Changing a nanobody's contacts with a bacterial DUF2255 family protein

The surface that this nanobody covers is built around a short strand of the target and the loop that follows it. The strand offers nonpolar side chains and exposed backbone, while charged residues lie at either end, and a helix and other loops border the site. The target is a bacterial protein of the DUF2255 family, or possibly one domain of it. Every structure and outcome described here is predicted by computer, and none has been measured.

Target sequence: MEVVELHTQDEKGETVTTRLWIVDDEGYQYLRVGADGSGWFSRLQANGSFEMTRDGVTARYETVLRRDKSDRINDLMQVKYTWGDSLIGTLVGSREKSIPIELHPLS

Starting nanobody sequence: QVQLQESGGGLVQAGGSLRLSCAVSGININTYYMYWYRQAPGKQRELVAIITSYGRKTYADSAKGRFTISRDNTKNTVYLQMDNLKPEDTAVYYCNADDIYGSYWGQGTQVTVSS

Predicted complex (target, then binder):
């Protein structure tokens, strides 16, 4: 299963690495954040941009929230990371609360 | 009550310019991602430009080099400067504010570009 590494900086400037699921759609890469927020997203907002390592390649990105794509991105995540059993998908529940984070490359 | 009010739309000839404004009340935009979207008749709404709470700007390919998003936090207002307008830019333009805890939309302003 593909897991990417998100590299953000804390208040002291030290790197914090978070492992996240990722999907591709329409030429963009997407992560998810819970509607109550998370530590990595708070650090991302404070830093403005961040580095992500995918398949051994590290690049810098900025983000946009894409609430309008929540259903689409949650479906893509389910297909990529779940065995496709509809019962298992039901038990994983709550993904409607997740907000897609669209990644935009910085050169 | 949170309110986003777009203005500055209208009819303009191809090659011309317009400046859209989005005046916000009920929240302080300092901590919000601010967006311009547009929707032409019969098409899905599409992202045009983003300005983050920390001032970084991102544009859709169709807007790069012609449009500039900006914000004035002291006036609680976001702008979209549109230059070298083309007929395909004709749409209703919407302002959006989002901070993961809330998302707010304006009612839109019509931009019509004649050939």
């Amino acid at each position: 299963m593909e897991v990417v590494e998100l590299h953000t900086q804390d208040e002291k400037g030290e790197t914090v690495t978070t492992r996240l699921w990722i999907v591709d759609d329409e030429g963009y890469q997407y992560l998810r954040v819970g509607a109550d927020g998370s530590g990595w997203f708070s650090r991302l907002q404070a830093n403005g941009s961040f580095e992500m390592t995918r398949d051994g390649v590290t690049a810098r990105y900025e983000t946009v929230l894409r609430r309008d794509k929540s259903d689409r991105i949650n479906d893509l995540m389910q297909v990529k990371y779940t065995w496709g059993d509809s019962l298992i998908g039901t038990l994983v529940g709550s993904r409607e609360k997740s907000i897609p984070i669209e990644l935009h490359p910085l050169s | 009550q949170v309110q986003l009010q777009e203005s500055g739309g209208g009819l303009v000839q191809a090659g011309g310019s317009l400046r859209l404004s989005c005046a916000v009340s009920g929240i302080n935009i300092n901590t919000y991602y601010m967006y311009w979207y547009r929707q032409a008749p019969g098409k899905q709404r599409e992202l045009v430009a983003i300005i983050t709470s920390y001032g970084r700007k991102t544009y859709a390919d169709s807007a790069k080099g012609r449009f500039t998003i900006s914000r004035d936090n002291t006036k609680n207002t976001v702008y979209l400067q549109m230059d070298n307008l083309k007929p395909e830019d004709t749409a209703v333009y919407y302002c959006n504010a989002d901070d993961i805890y809330g998302s707010y939309w304006g009612q839109g302003t019509q931009v019509t570009v004649s050939s």

Residues are numbered consecutively along each chain, with no antibody numbering scheme. At the start, the nanobody's CDR1 loop meets target residues T63 to L65, its CDR2 loop reaches G48, E62, V64 and H104, and its CDR3 loop touches D36, F41, L65, R67 and I99. All swaps are in the nanobody, and each design is made from, and compared with, the best design so far.

The first design swaps T to V at position 58, where the CDR2 threonine rests against the target's H104. The calculation strongly favors it, and V58 is carried forward. Valine keeps that contact, while nanobody Y37 gains one with target D68 and nanobody R56 hydrogen bonds to the backbone of target P105. Valine has nearly the shape of threonine with a methyl in place of the hydroxyl, so this spot probably suits a nonpolar group.

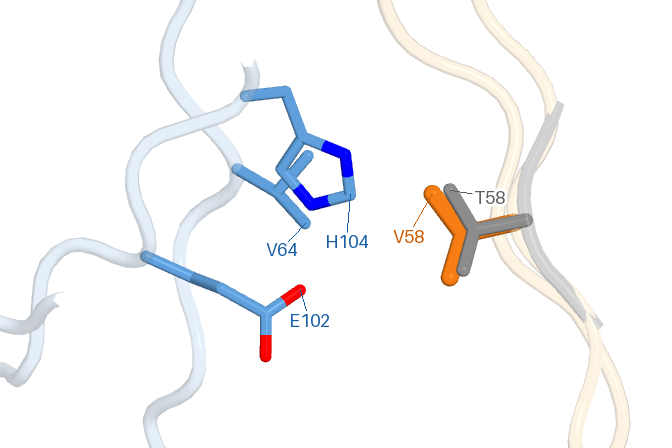
T to V at position 58 near target V64, E102 and H104, with the old binder laid onto the new pose, the old side chain gray, the new one orange and target residues blue. Here and below, any dashes link polar atoms that lie close in one sampled model; a bond that most other predictions lack is treated as absent in the text.

Next comes S to G at position 103, in CDR3, where serine only grazes the target's R67. This design is strongly disfavored, and no reliable binding pose emerges. So light a contact does not explain the loss, though glycine's flexibility may unsettle the loop.

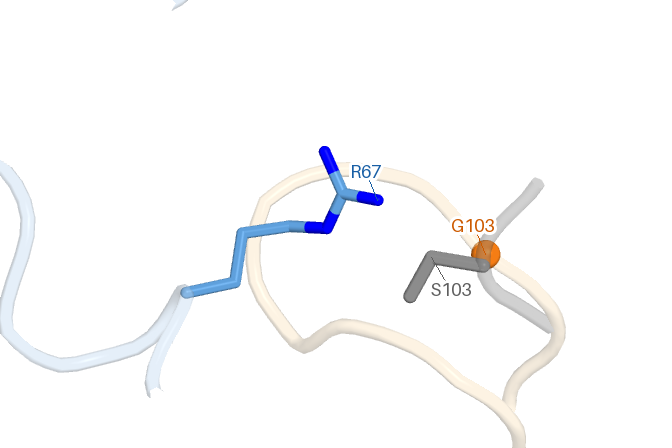
S to G at position 103 beside target R67, overlaid on the earlier design's pose.

Two swaps come together in CDR2: I to E at position 50 and V to I at position 58. The isoleucine lies against target V64 and R66, and the valine against H104. The calculation comes down heavily against the pair and cannot place the nanobody with confidence. A charge next to V64 could be costly, as could extra bulk at position 58, but the two effects cannot be separated.

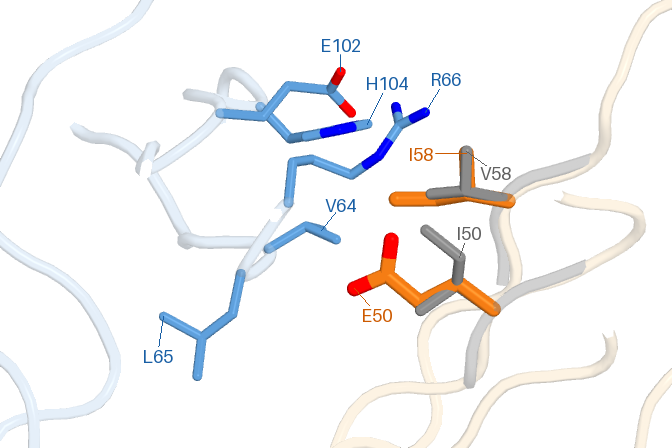
I to E at position 50 and V to I at position 58, overlaid on the earlier pose near target V64, R66 and H104.

Another design combines Y to W at position 33 with Y to F at position 101. Y33 hydrogen bonds to target T63 and lies along T63 to L65, while Y101 touches target D36. The calculation disfavors the combination. W33 touches the target's F41, Q45, V64 and L65 but loses the hydrogen bond, and F101 shifts to G37. Each swap removes a hydroxyl, and either could be responsible.

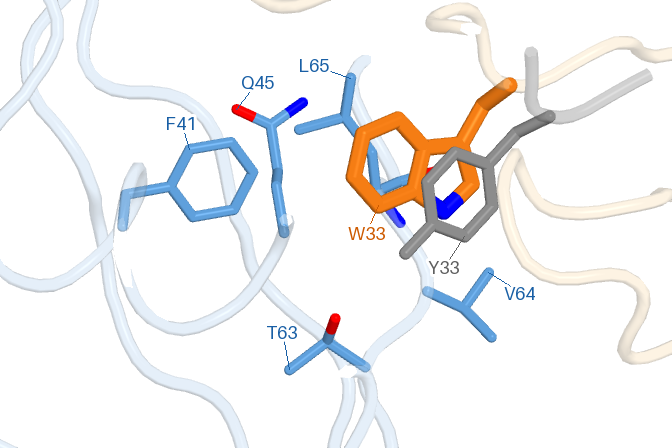
Y to W at position 33, with target F41, Q45 and T63 to L65.

With I to V at position 50, the change is to the side chain that contacts target V64 and R66. This design is disfavored. Valine reaches only V64, and nanobody L47 now meets R66. Nanobody Y37 gains a hydrogen bond to D68, but R56 loses its hold on the target's H104 and P105. The shorter side chain probably fills the space less well and lets the interface shift.

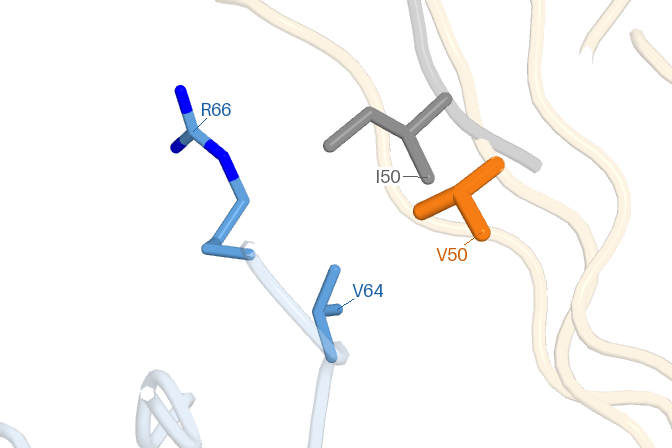
I to V at position 50, with target V64 and R66.

The swap S to N at position 103 returns to the serine that brushes target R67. The calculation favors it, and N103 joins V58 in the best design so far. Asparagine settles against R67, and nanobody I100 adds a contact with target A35. A somewhat longer, neutral polar side chain seems to support CDR3 against the arginine.

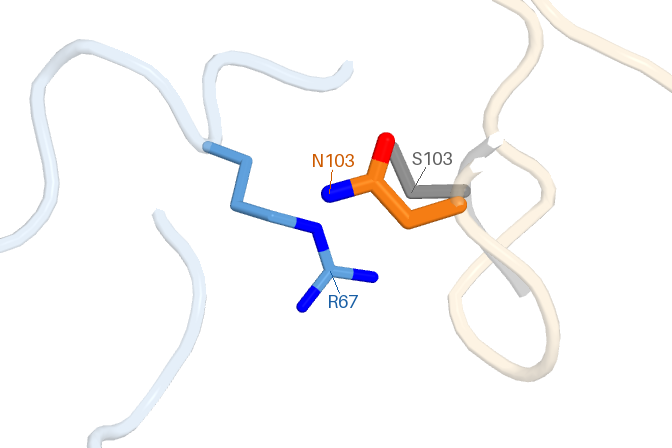
S to N at position 103, beside target R67.

The next design pairs I to T at position 50 with Y to L at position 54. I50 touches target V64, while Y54 lies against N47, G48 and E62 and hydrogen bonds to the backbone of T63. The result is strongly disfavored. Threonine still meets V64, but leucine only skims the target's Q45, A46 and G48 and has no hydroxyl to offer T63. Losing the tyrosine's reach is a plausible cause, though the smaller, more polar residue at position 50 may share the blame.

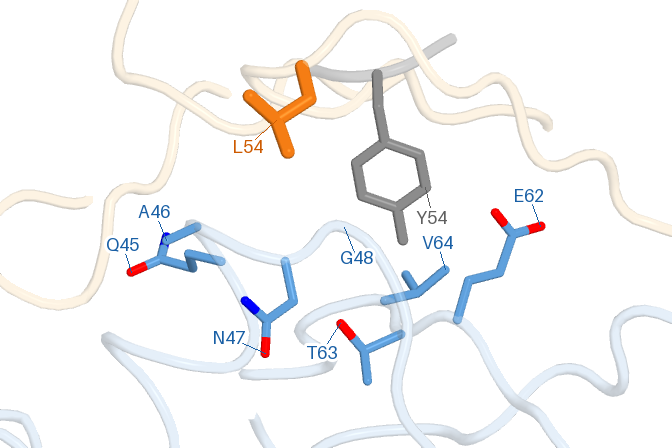
Y to L at position 54, with target Q45 to G48 and E62 to V64.

In CDR3, D to N at position 99 alters a residue with no lasting target contact. The calculation has no real preference, so D99 stays. Asparagine just brushes target L65, and nanobody Y54 and Y101 gain hydrogen bonds to target T63 and S42, without any net benefit. The charge at position 99 appears dispensable.

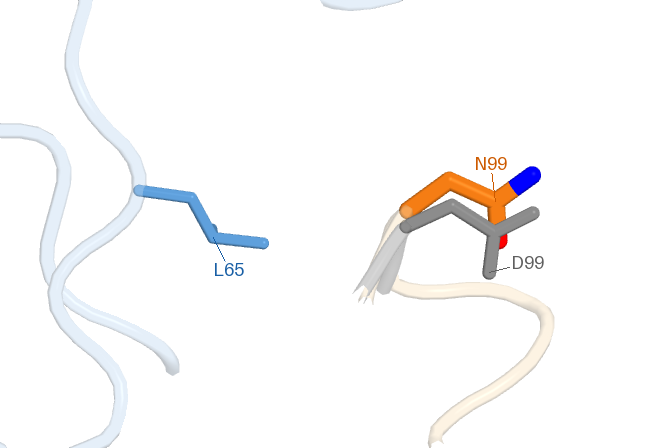
D to N at position 99, near target L65.

The swap Y to L at position 33 replaces the ring that covers target V64 and L65 and hydrogen bonds to T63. It is heavily disfavored by the calculation. Leucine retains only V64. Nanobody Y54 also loses its bond to the T63 backbone, and I100 parts from the target's A35 and L65, which suggests that leucine here disturbs the seating of the neighboring loops.

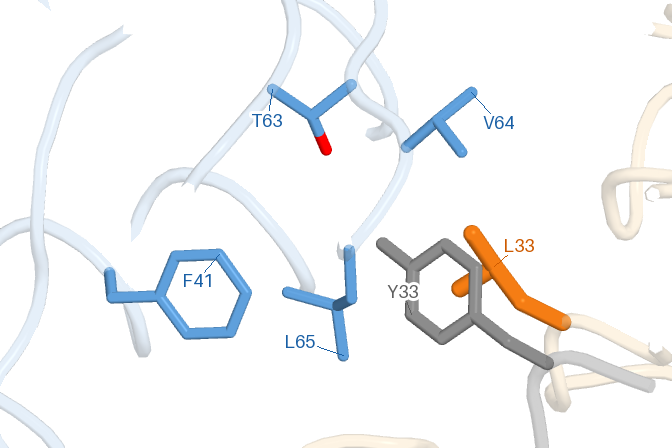
Y to L at position 33, with target F41 and T63 to L65.

One design joins D to S at position 98 with D to N at position 99. D98 touches target L65 and forms a salt bridge with R67, while D99 has no regular partner. The calculation disfavors this design. S98 and the backbone of N99 hydrogen bond to R67, but the salt bridge is gone, and nanobody I100 loses target V33, A35 and L65. Since N99 alone made little difference, the loss of D98 is the likely cause: a neutral hydrogen bond seems a poor substitute for the charge pair.

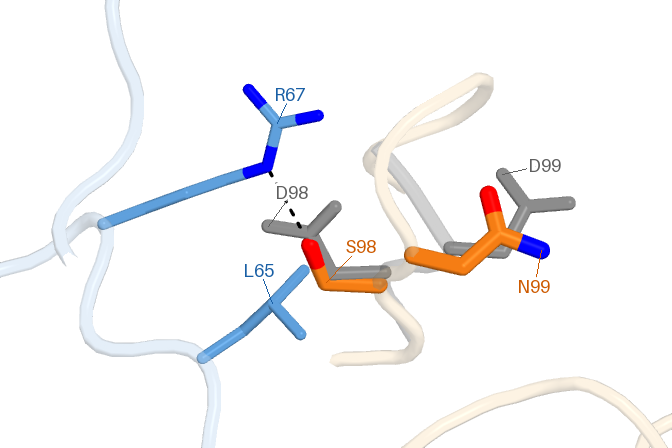
D to S at position 98 and D to N at position 99, with target L65 and R67.

Then D to E at position 99 lengthens the aspartate that makes no steady contact. This swap is disfavored. Glutamate makes only a glancing contact with target L65, which does not explain the result. With asparagine tolerated, length may matter more here than charge.

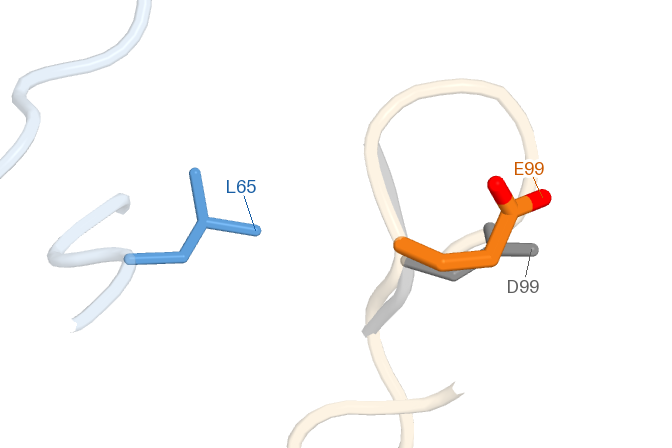
D to E at position 99, near target L65.

Y to W at position 33 is now tried alone, replacing the tyrosine that meets target T63, V64 and L65. The calculation prefers the tyrosine, so the design is disfavored. Tryptophan keeps V64 and L65, adds F41 and hydrogen bonds to the T63 backbone. These contacts look adequate and do not account for the outcome, although the larger ring may be awkward to accommodate.

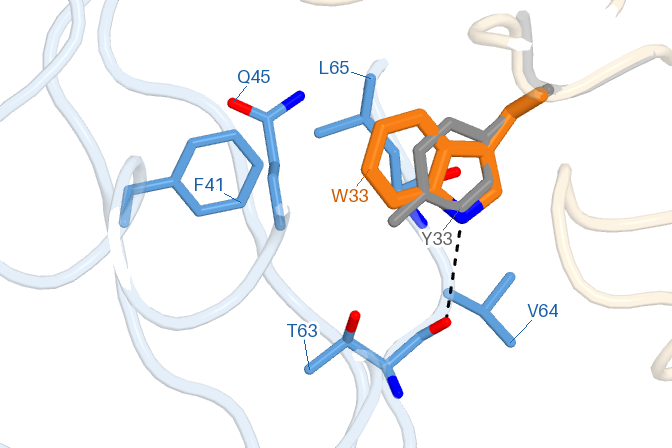
Y to W at position 33, with target F41, Q45 and T63 to L65.

The swap N to E at position 103 changes the asparagine resting on target R67. The calculation disfavors it by a wide margin. Glutamate does form a salt bridge with R67, but nanobody Y54 loses target E62 and the T63 backbone, and I100 loses A35. Nanobody D98 already pairs with this arginine, so a second acid may compete with it and pull the nanobody out of position.

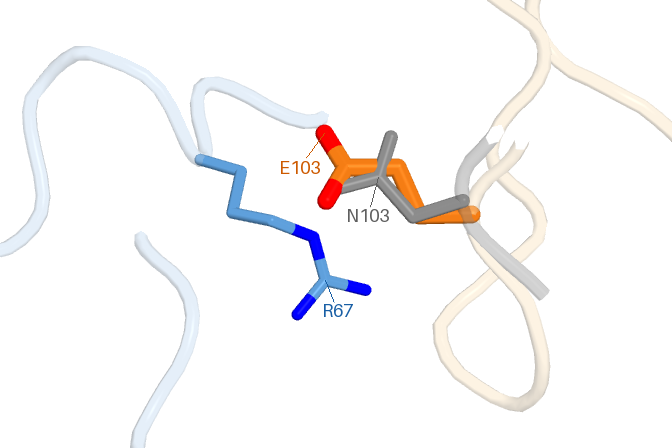
N to E at position 103, beside target R67.

In CDR1, Y to E at position 35 replaces a tyrosine that hydrogen bonds to the backbone of target L65. This is strongly disfavored, and the model settles on no convincing pose. Glutamate is shorter and normally cannot donate a hydrogen bond, so it probably leaves a poorly satisfied charge beside the strand.

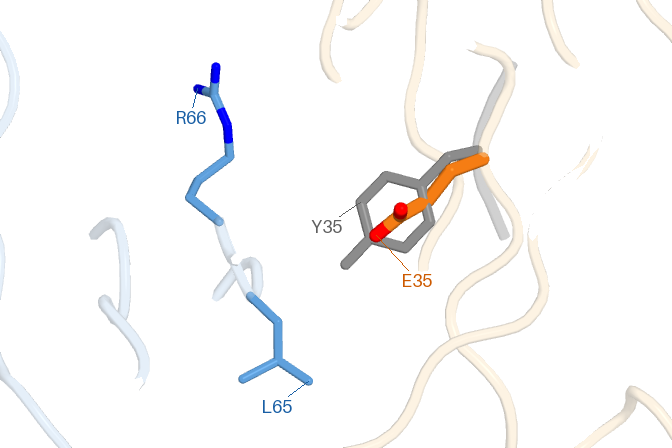
Y to E at position 35, with target L65 and R66.

A further design has Y to G at position 35 and Y to R at position 101. Y35 bonds to the target's L65 backbone, and Y101 lies on its D36 and G37. The calculation weighs heavily against it. Glycine makes no lasting contact, and arginine only skims target A35 to G37, forming no salt bridge with D36. Both tyrosine contacts are lost or weakened, so neither swap can be singled out.

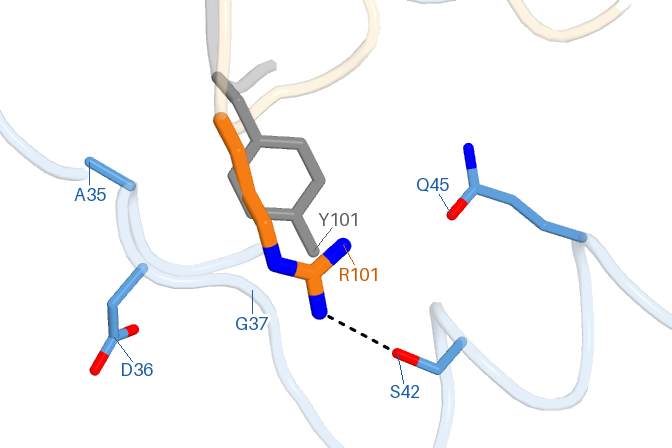
Y to R at position 101, with target A35 to G37, S42 and Q45.

The same tyrosines, partners of the target's L65 backbone and its D36 and G37, change again with Y to W at position 35 and Y to V at position 101. This pair is also strongly disfavored, and its pose is too uncertain to read. Tryptophan may be unable to reproduce the hydroxyl's bond, and valine may be too short to cover the target loop.

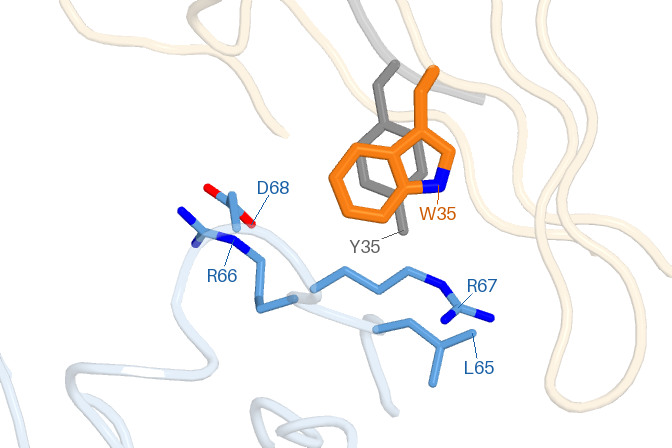
Y to W at position 35, with target L65 to D68.

Next, Y to F at position 33 accompanies I to V at position 50. Both old residues touch target V64, and Y33 also contacts L65 and hydrogen bonds to T63. The design is disfavored. Phenylalanine keeps V64 and L65 without the hydrogen bond, and valine keeps V64. V50 was already disfavored in an earlier background, so this says little about the tyrosine's hydroxyl.

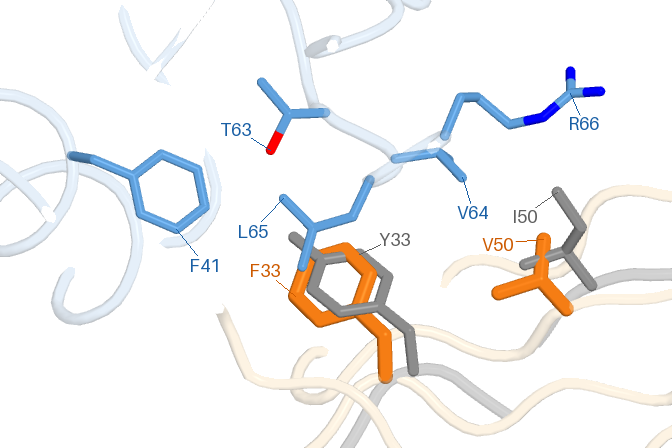
Y to F at position 33 and I to V at position 50, with target F41 and T63 to R66.

Another pairing is Y to T at position 33 with R to K at position 56. Y33 meets target T63 to L65, while R56 lies against E62 and H104 and forms a salt bridge with E62. This design is favored by the calculation, and both swaps are carried forward. Threonine hardly reaches target L65, while lysine keeps the arginine's contacts and adds V64, and nanobody D98 packs more closely against R67. The slimmer lysine may fit better along the strand, or the small threonine may give its neighbors room, but neither is tested alone.

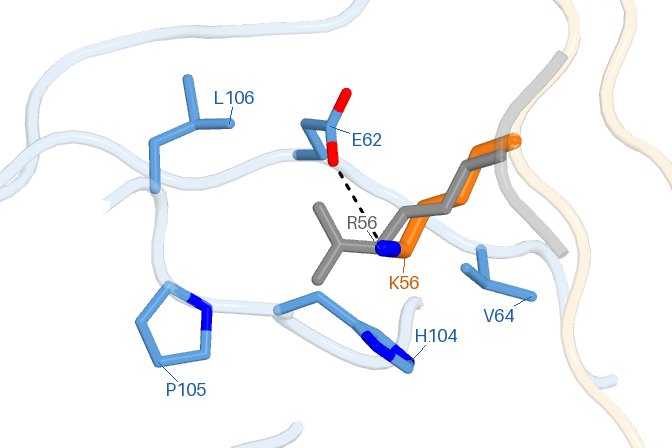
R to K at position 56, with target E62, V64 and H104 to L106.

A design with D to Y at position 98 and D to Y at position 99 replaces both CDR3 aspartates. D98 touches target L65 and pairs with R67, while D99 lightly brushes L65. The calculation strongly disfavors it and yields no trustworthy pose. The salt bridge can no longer form, and two large rings probably crowd the loop.

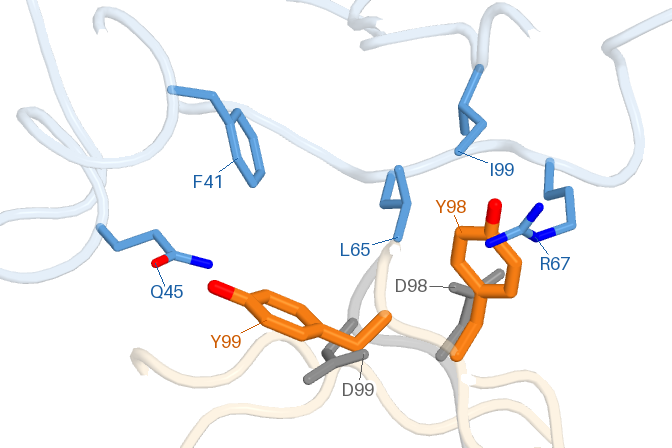
D to Y at positions 98 and 99, overlaid on the earlier pose near target F41, L65, R67 and I99.

The best design overall carries Y to T at position 33, R to K at position 56, T to V at position 58 and S to N at position 103. The calculation strongly favors it over the starting nanobody and predicts its interface with confidence.

Final nanobody sequence: QVQLQESGGGLVQAGGSLRLSCAVSGININTYTMYWYRQAPGKQRELVAIITSYGKKVYADSAKGRFTISRDNTKNTVYLQMDNLKPEDTAVYYCNADDIYGNYWGQGTQVTVSS

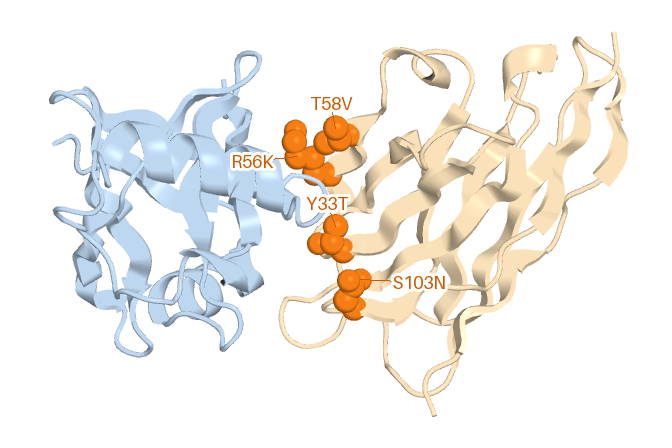
The whole final complex, with the target pale blue, the nanobody pale orange and side chains that differ from the start shown as orange spheres.

On this target, the predictions favor a binder that covers the strand from E62 to L65 with nonpolar side chains and meets the charges at either end. Nanobody I50 and V58 flank target V64, with valine preferred to threonine at position 58 and isoleucine to valine at position 50. A positive residue at position 56 pairs with target E62, and aspartate at position 98 pairs with R67, supported by a neutral asparagine at position 103. Tyrosines at positions 35 and 54 hydrogen bond to the strand's backbone, and another at position 101 covers target D36 and G37, although only Y35 is ever changed alone. Nanobody I100, never swapped, sits among the target's V33, A35, F41, L65 and I99.

The predictions argue against glutamate at positions 35, 99 and 103, glycine at position 103, and designs that remove D98 or shorten I50. At position 33, leucine and tryptophan fare worse than tyrosine, while threonine is favored only as tested, together with K56. An added salt bridge or contact does not by itself improve a design, and the favored swaps are those that leave the existing charge pairs and backbone hydrogen bonds along the strand in place.